# Minibinder substitutions against TsaE

The target is tRNA threonylcarbamoyladenosine biosynthesis protein TsaE from the Patescibacteria group.

Target sequence: MEFITKSASETKSLGEKIAVDLAISHQPLVIALTGNLGSGKTTFVQGFAKGLGLKARIISPTFILMRKYGENFYHVDLYRLEGNIESEVRNLGIEDIWKDPKNIVVIEWAEKIKKMIPKSAQWIKFENLGKDERKITINH

Starting binder: MTLEEFLRKIDHPYLQEFFRKHEGEALDLASESEEIEKFLVRYFAEMYEDYSSTVDNEEEVMEDSEENFKFFVKYLERKLKRLKQ

Backbone model:
Amino acid sequence: MEFITKSASETKSLGEKIAVDLAISHQPLVIALTGNLGSGKTTFVQGFAKGLGLKARIISPTFILMRKYGENFYHVDLYRLEGNIESEVRNLGIEDIWKDPKNIVVIEWAEKIKKMIPKSAQWIKFENLGKDERKITINH
Amino acid sequence: MTLEEFLRKIDHPYLQEFFRKHEGEALDLASESEEIEKFLVRYFAEMYEDYSSTVDNEEEVMEDSEENFKFFVKYLERKLKRLKQ
Repeated sequence: MEFITKSASETKSLGEKIAVDLAISHQPLVIALTGNLGSGKTTFVQGFAKGLGLKARIISPTFILMRKYGENFYHVDLYRLEGNIESEVRNLGIEDIWKDPKNIVVIEWAEKIKKMIPKSAQWIKFENLGKDERKITINH
Repeated sequence: MTLEEFLRKIDHPYLQEFFRKHEGEALDLASESEEIEKFLVRYFAEMYEDYSSTVDNEEEVMEDSEENFKFFVKYLERKLKRLKQ
């Protein structure tokens, strides 16, 4: 499926809608995000978290790599990882986290660990079309 | 900047309490490796930036901060173990 959003508000609303739809269908939820800086990934995550009922302010954990919100939501950002990426990701303990069926894990820059990501993960691609327009593609 | 120097400069009331509570553990880890110390300085700096712009839901933020610090400590402990290999 492919969506064109024309503002940060629309991108956030799409994230909220996707979270609600996914919450009634399956577990575990691993959401793998790809796309360049400024492509709308974090804005989407803010909407997604709202759709899960989270009230906390969502900020990408670019340096600290992973942040937990509430009981079971984890936000991961692999942007700064270079070199020994698999070792760094294993140090996070994220594999045990996403194997737990109650946990929901959203990963920015997930292509850096594509081979580690579960086959059941939902992949979402973000492209900046200029100005406030974003192309958001939801794949298997 | 050392972790001790950074912690002395924090002026946010909530973060001062959080840092005081975890200071001993953080300084112990920082003493194990200069790289680990740099990560701790960056962790607290990022936490300071995030929280200095937020005044709502302090209780909820404090609870998440405790769990997130525990995850980060475990990450650093595993990183330190691999550095010594």

Every structure and binding outcome here is a computed prediction, with nothing measured.

## Step 1: Methionine 47 to glutamine

The binder's Met47, in helix 3, has no steady contact with the target. Glutamine here is predicted to impair binding. The variant cannot be placed reliably on the target, perhaps because the nonpolar methionine supports the binder's own fold.

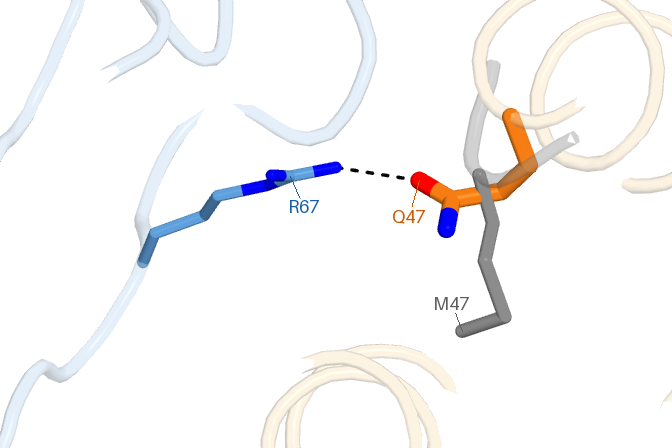
Methionine 47 to glutamine near Arg67, with the old side chain gray, the new one orange and target residues blue. Only one of the repeated predictions is pictured each time, with dashes for its possible hydrogen bonds; only those that persist from model to model count as bonds in the text.

## Step 2: Aspartate 50 to leucine

Asp50, in binder helix 3, rests against target Ile59 and forms a salt bridge with Arg67. With leucine, predicted binding is about the same. Leu50 only grazes target Arg57, Ile59 and Arg67, so the salt bridge seems dispensable. Aspartate stays.

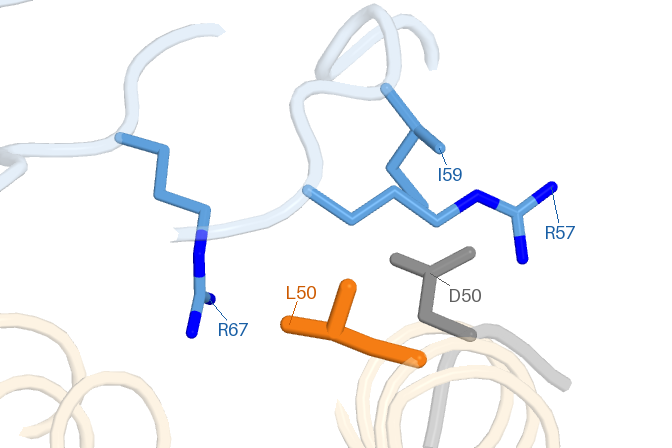
Aspartate 50 to leucine, with target Arg57, Ile59 and Arg67.

## Step 3: Lysine 79 to threonine

In helix 4, the binder's Lys79 forms a salt bridge with target Glu88. The modelled interaction gets weaker with threonine. No trustworthy pose emerges, but a short, uncharged side chain presumably cannot replace that pairing.

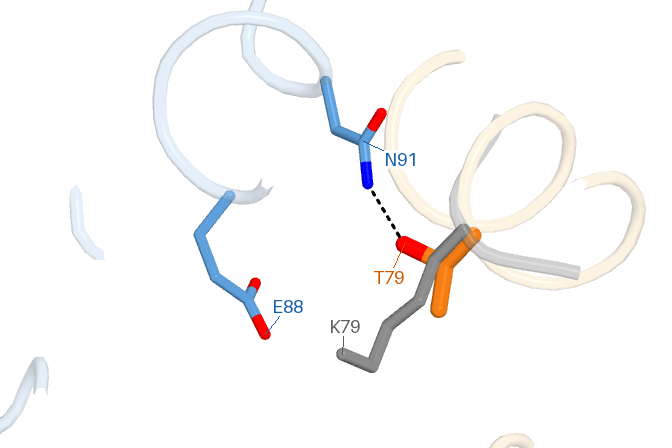
Lysine 79 to threonine, with target Glu88 and Asn91.

## Step 4: Lysine 74 to arginine

The binder's Lys74, also in helix 4, just brushes target Asn91. The calculation shows no real preference, and lysine stays. Arginine keeps the charge and is equally peripheral, although binder Asp64 gains contact with target Tyr69.

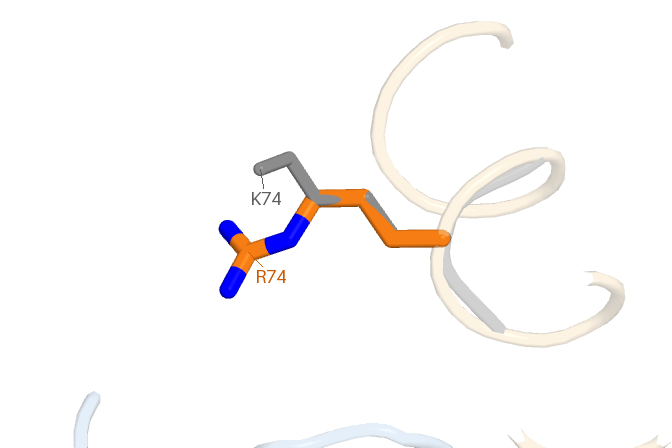
Lysine 74 to arginine, with no target residue close enough to draw.

## Step 5: Aspartate 50 to leucine and serine 65 to glutamate

Binder Asp50 touches target Ile59 and pairs with Arg67, while Ser65 in helix 4 has no steady partner. Together the substitutions leave predicted binding essentially unchanged, and neither is kept. Leu50 lies against target Arg57 and Ile59, and Glu65 takes over the salt bridge to Arg67, possibly an even trade.

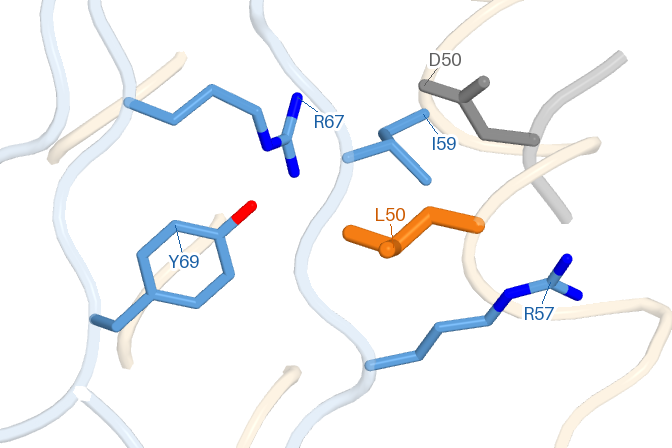
Aspartate 50 to leucine, with target Arg57, Ile59, Arg67 and Tyr69.

## Step 6: Arginine 42 to aspartate and serine 53 to leucine

In binder helix 3, Arg42 leans on target Phe63, and Ser53 lightly touches Arg57. The pair is predicted to improve binding, and this becomes the best design so far.

Asp42 keeps the Phe63 contact and adds a salt bridge to target Arg80, while the backbone of Leu53 hydrogen-bonds to target Arg57. Binder Phe39 shifts from Phe63 to Arg80, and binder Glu46 gains a hydrogen bond to the backbone of target Thr62. Reversing the charge near Arg80 plausibly helps, but neither substitution is tested alone.

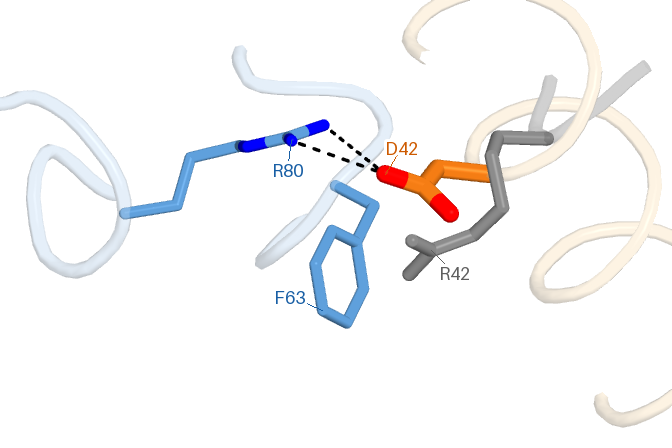
Arginine 42 to aspartate, with target Phe63 and Arg80.

## Step 7: Phenylalanine 72 to tyrosine

Phe72, in binder helix 4, sits against target Ile64. Tyrosine is disfavored by the calculation. The ring still meets Ile64, but binder Glu46 loses its packing against target Thr62. The added hydroxyl may fit poorly in this nonpolar patch.

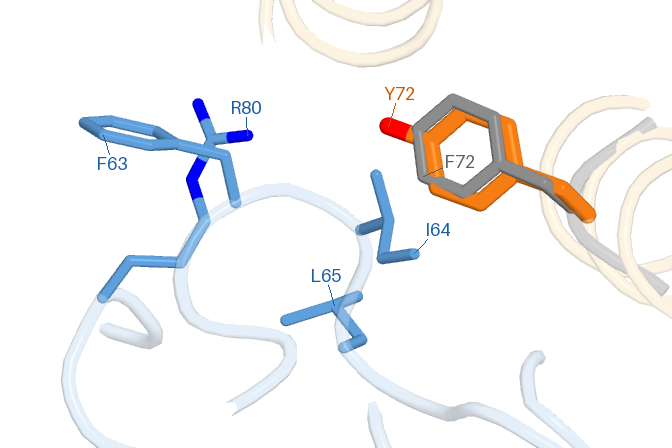
Phenylalanine 72 to tyrosine, with target Phe63, Ile64, Leu65 and Arg80.

## Step 8: Asparagine 68 to leucine

From helix 4, the binder's Asn68 lies along target Arg67 and Lys68 and hydrogen-bonds to the latter's backbone. Leucine is predicted to diminish binding sharply. The resulting pose is too uncertain to interpret, but leucine's side chain cannot hydrogen-bond, which probably leaves the target strand without a partner.

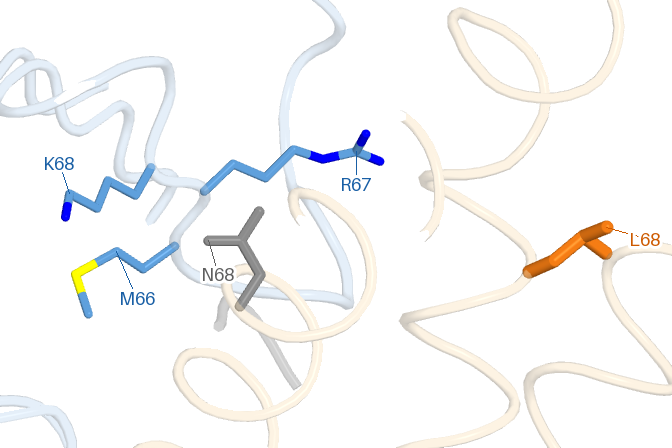
Asparagine 68 to leucine, overlaid on the earlier pose, with target Met66, Arg67 and Lys68.

## Step 9: Aspartate 50 to leucine

Binder Asp50 still contacts target Ile59 and Arg67, now in a design carrying Asp42 and Leu53. This time the modelled interaction gets stronger, and Leu50 joins the best design so far. It gives up the salt bridge but nestles against both residues. Since it was neutral in step 2, the substitutions from step 6 may position it better for nonpolar contact.

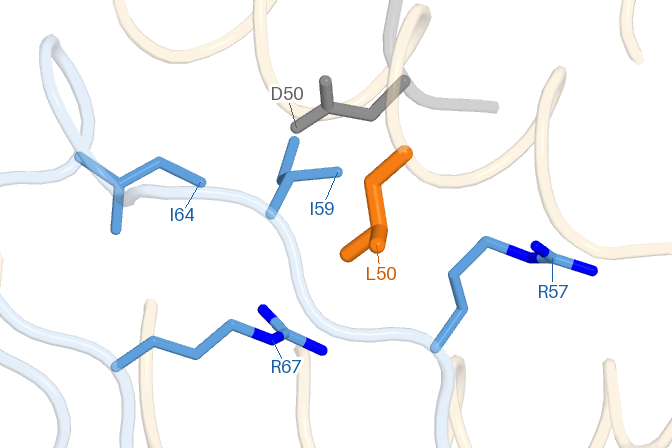
Aspartate 50 to leucine, with target Arg57, Ile59, Ile64 and Arg67.

## Step 10: Threonine 54 to asparagine

Thr54, in the binder loop after helix 3, now only skims target Arg57. Asparagine is predicted to boost binding and is carried forward.

Asn54 contacts target Ala56 and Arg57 and hydrogen-bonds to the Arg57 backbone. Binder Glu60 also engages target Leu54 and Lys55, although binder Arg82 loses its hydrogen bond to target Asn91. The amide likely suits the exposed backbone of this target loop.

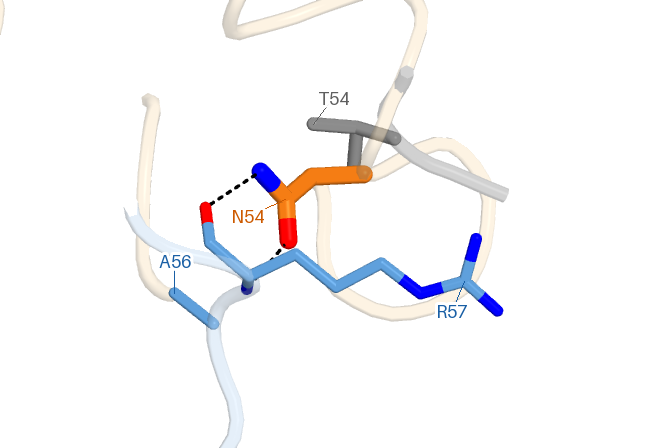
Threonine 54 to asparagine, with target Ala56 and Arg57.

## Step 11: Tyrosine 43 to phenylalanine

The binder's Tyr43, in helix 3, rests on target Ile64. Removing its hydroxyl is expected to hurt binding. Phe43 still touches Ile64, but binder Glu46 no longer packs against target Thr62, and binder Asn57 loses a hydrogen bond to the backbone of target Lys55. These contacts do not reveal why the hydroxyl matters.

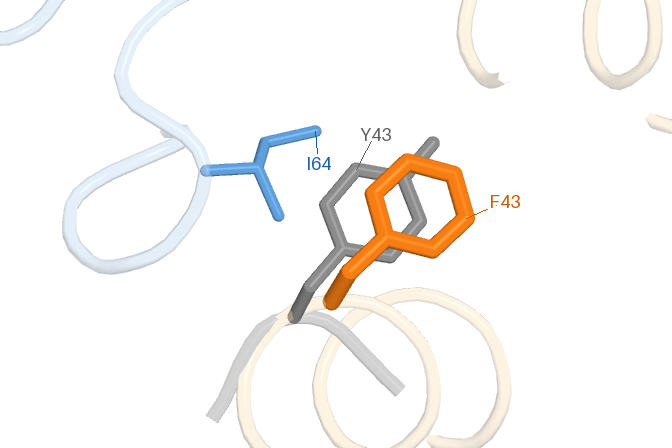
Tyrosine 43 to phenylalanine, with target Ile64.

## Step 12: Tyrosine 43 to serine and glutamate 46 to leucine

Binder Tyr43 covers target Ile64. One turn along helix 3, Glu46 lies against the target loop from Pro61 to Ile64, hydrogen-bonding to the backbone of Thr62, Phe63 and Ile64. The calculation strongly disfavors the pair. No dependable pose remains. Losing the ring, the carboxylate or both could be responsible.

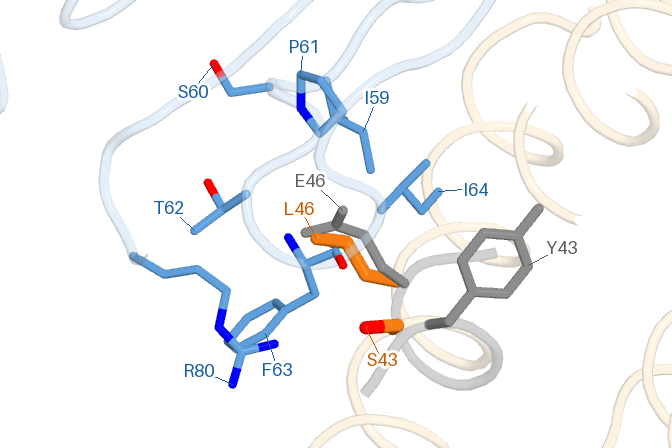
Tyrosine 43 to serine and glutamate 46 to leucine, overlaid on the earlier pose, with target Ile59 through Ile64 and Arg80.

## Step 13: Aspartate 42 to tryptophan

Binder Asp42 touches target Phe63 and forms a salt bridge with Arg80. Tryptophan is predicted to impair binding. Its ring reaches both residues, but the salt bridge disappears, as does binder Phe39's contact with Arg80. As in step 6, negative charge seems to suit this spot better than bulk.

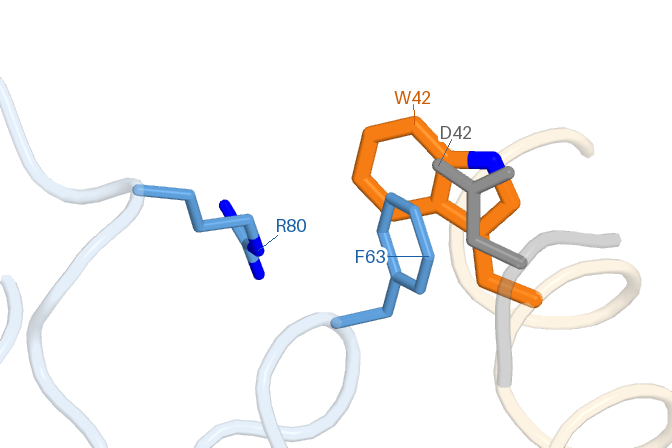
Aspartate 42 to tryptophan, with target Phe63 and Arg80.

## Step 14: Tyrosine 75 to arginine

Tyr75, in binder helix 4, fits among target Leu65, Glu88, Asn91 and Leu92 and hydrogen-bonds to Glu88. The modelled interaction gets much weaker with arginine.

Arg75 still touches both leucines, but hydrogen-bonds to the backbone of target Phe63 instead, and binder Asp42 loses its salt bridge to target Arg80. A flexible, charged side chain probably fills this partly nonpolar site less well than a ring.

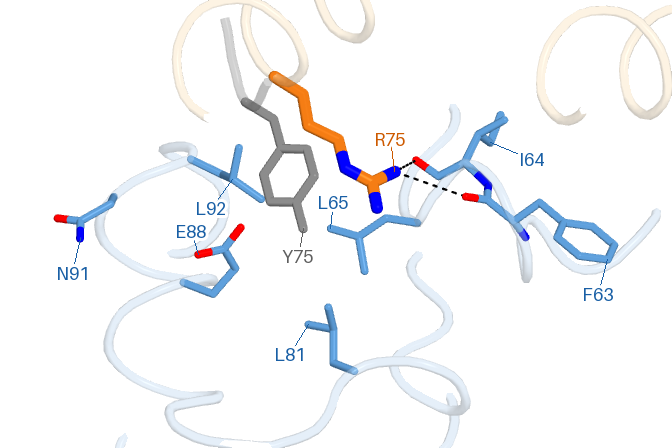
Tyrosine 75 to arginine, with target residues including Phe63, Leu65, Glu88, Asn91 and Leu92.

## Step 15: Tyrosine 14 to glutamate and serine 65 to glutamate

Neither the binder's Tyr14, in helix 2, nor its Ser65 has a steady target contact. Predicted binding holds roughly level, and both substitutions are dropped. Glu14 has no steady partner either, while Glu65 again pairs with target Arg67. As in step 5, the salt bridge brings no net gain, perhaps because water competes for these charges.

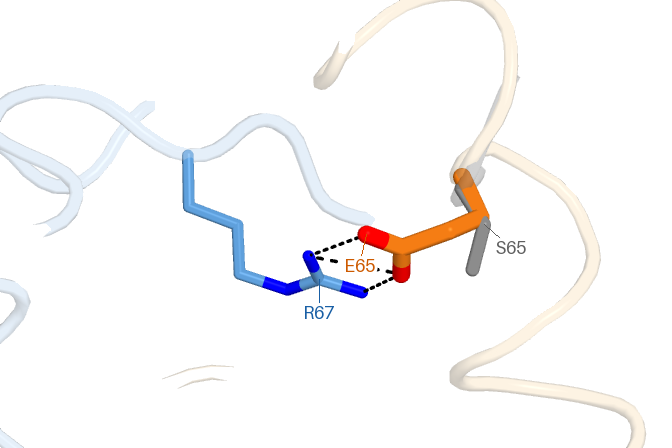
Serine 65 to glutamate, with target Arg67.

## Step 16: Phenylalanine 39 to leucine and glutamate 46 to proline

In binder helix 3, Phe39 lies against target Arg80, and Glu46 holds the backbone of target Thr62 through Ile64. The pair is expected to hurt binding severely.

Leu39 hardly reaches Arg80, and Pro46 only grazes target Ile59, Phe63 and Ile64. Proline removes the hydrogen bonds and may distort the helix, though its effect cannot be separated from that of Leu39.

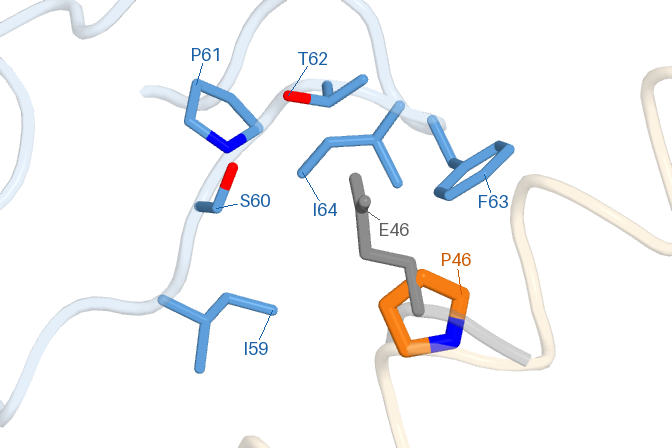
Glutamate 46 to proline, with target Ile59 through Ile64.

## The resulting design

The best design overall comes from step 10 and carries Asp42, Leu50, Leu53 and Asn54. Its interface is modelled with confidence, and it is predicted to bind far better than the starting binder.

Final binder: MTLEEFLRKIDHPYLQEFFRKHEGEALDLASESEEIEKFLVDYFAEMYELYSLNVDNEEEVMEDSEENFKFFVKYLERKLKRLKQ

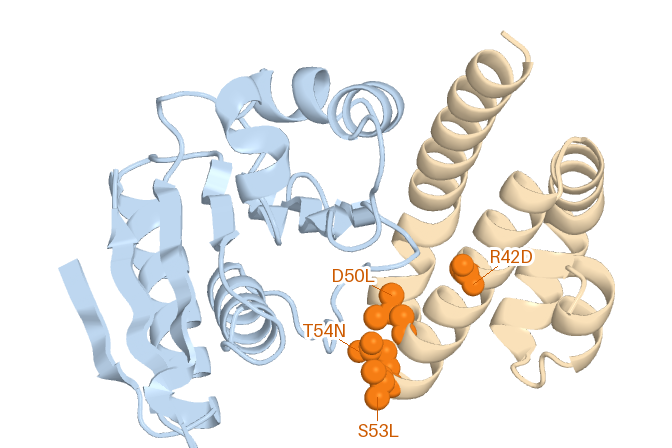
The final complex, with the target pale blue, the binder pale orange and side chains that differ from the start as orange spheres.

## What the target wants

The predictions favor polar binder side chains that meet exposed target backbone: Glu46 at Thr62 through Ile64, Asn54 at Arg57, and Asn68 at Lys68. They also favor binder rings on nonpolar patches, with Tyr43 and Phe72 on target Ile64, and Tyr75 between target Leu65 and Leu92, its hydroxyl reaching Glu88.

Charge appears most useful where binder Asp42 meets target Arg80 and binder Lys79 meets target Glu88. Salt bridges to target Arg67 seem optional, and leucine is favored at binder position 50 once Asp42 and Leu53 are present.

The calculations argue against swapping tyrosine and phenylalanine at binder positions 43 and 72, or putting arginine at 75, tryptophan at 42 or leucine at 68. Both paired substitutions that remove Glu46 are strongly disfavored. Even Met47, with no steady target contact, is predicted to tolerate glutamine poorly.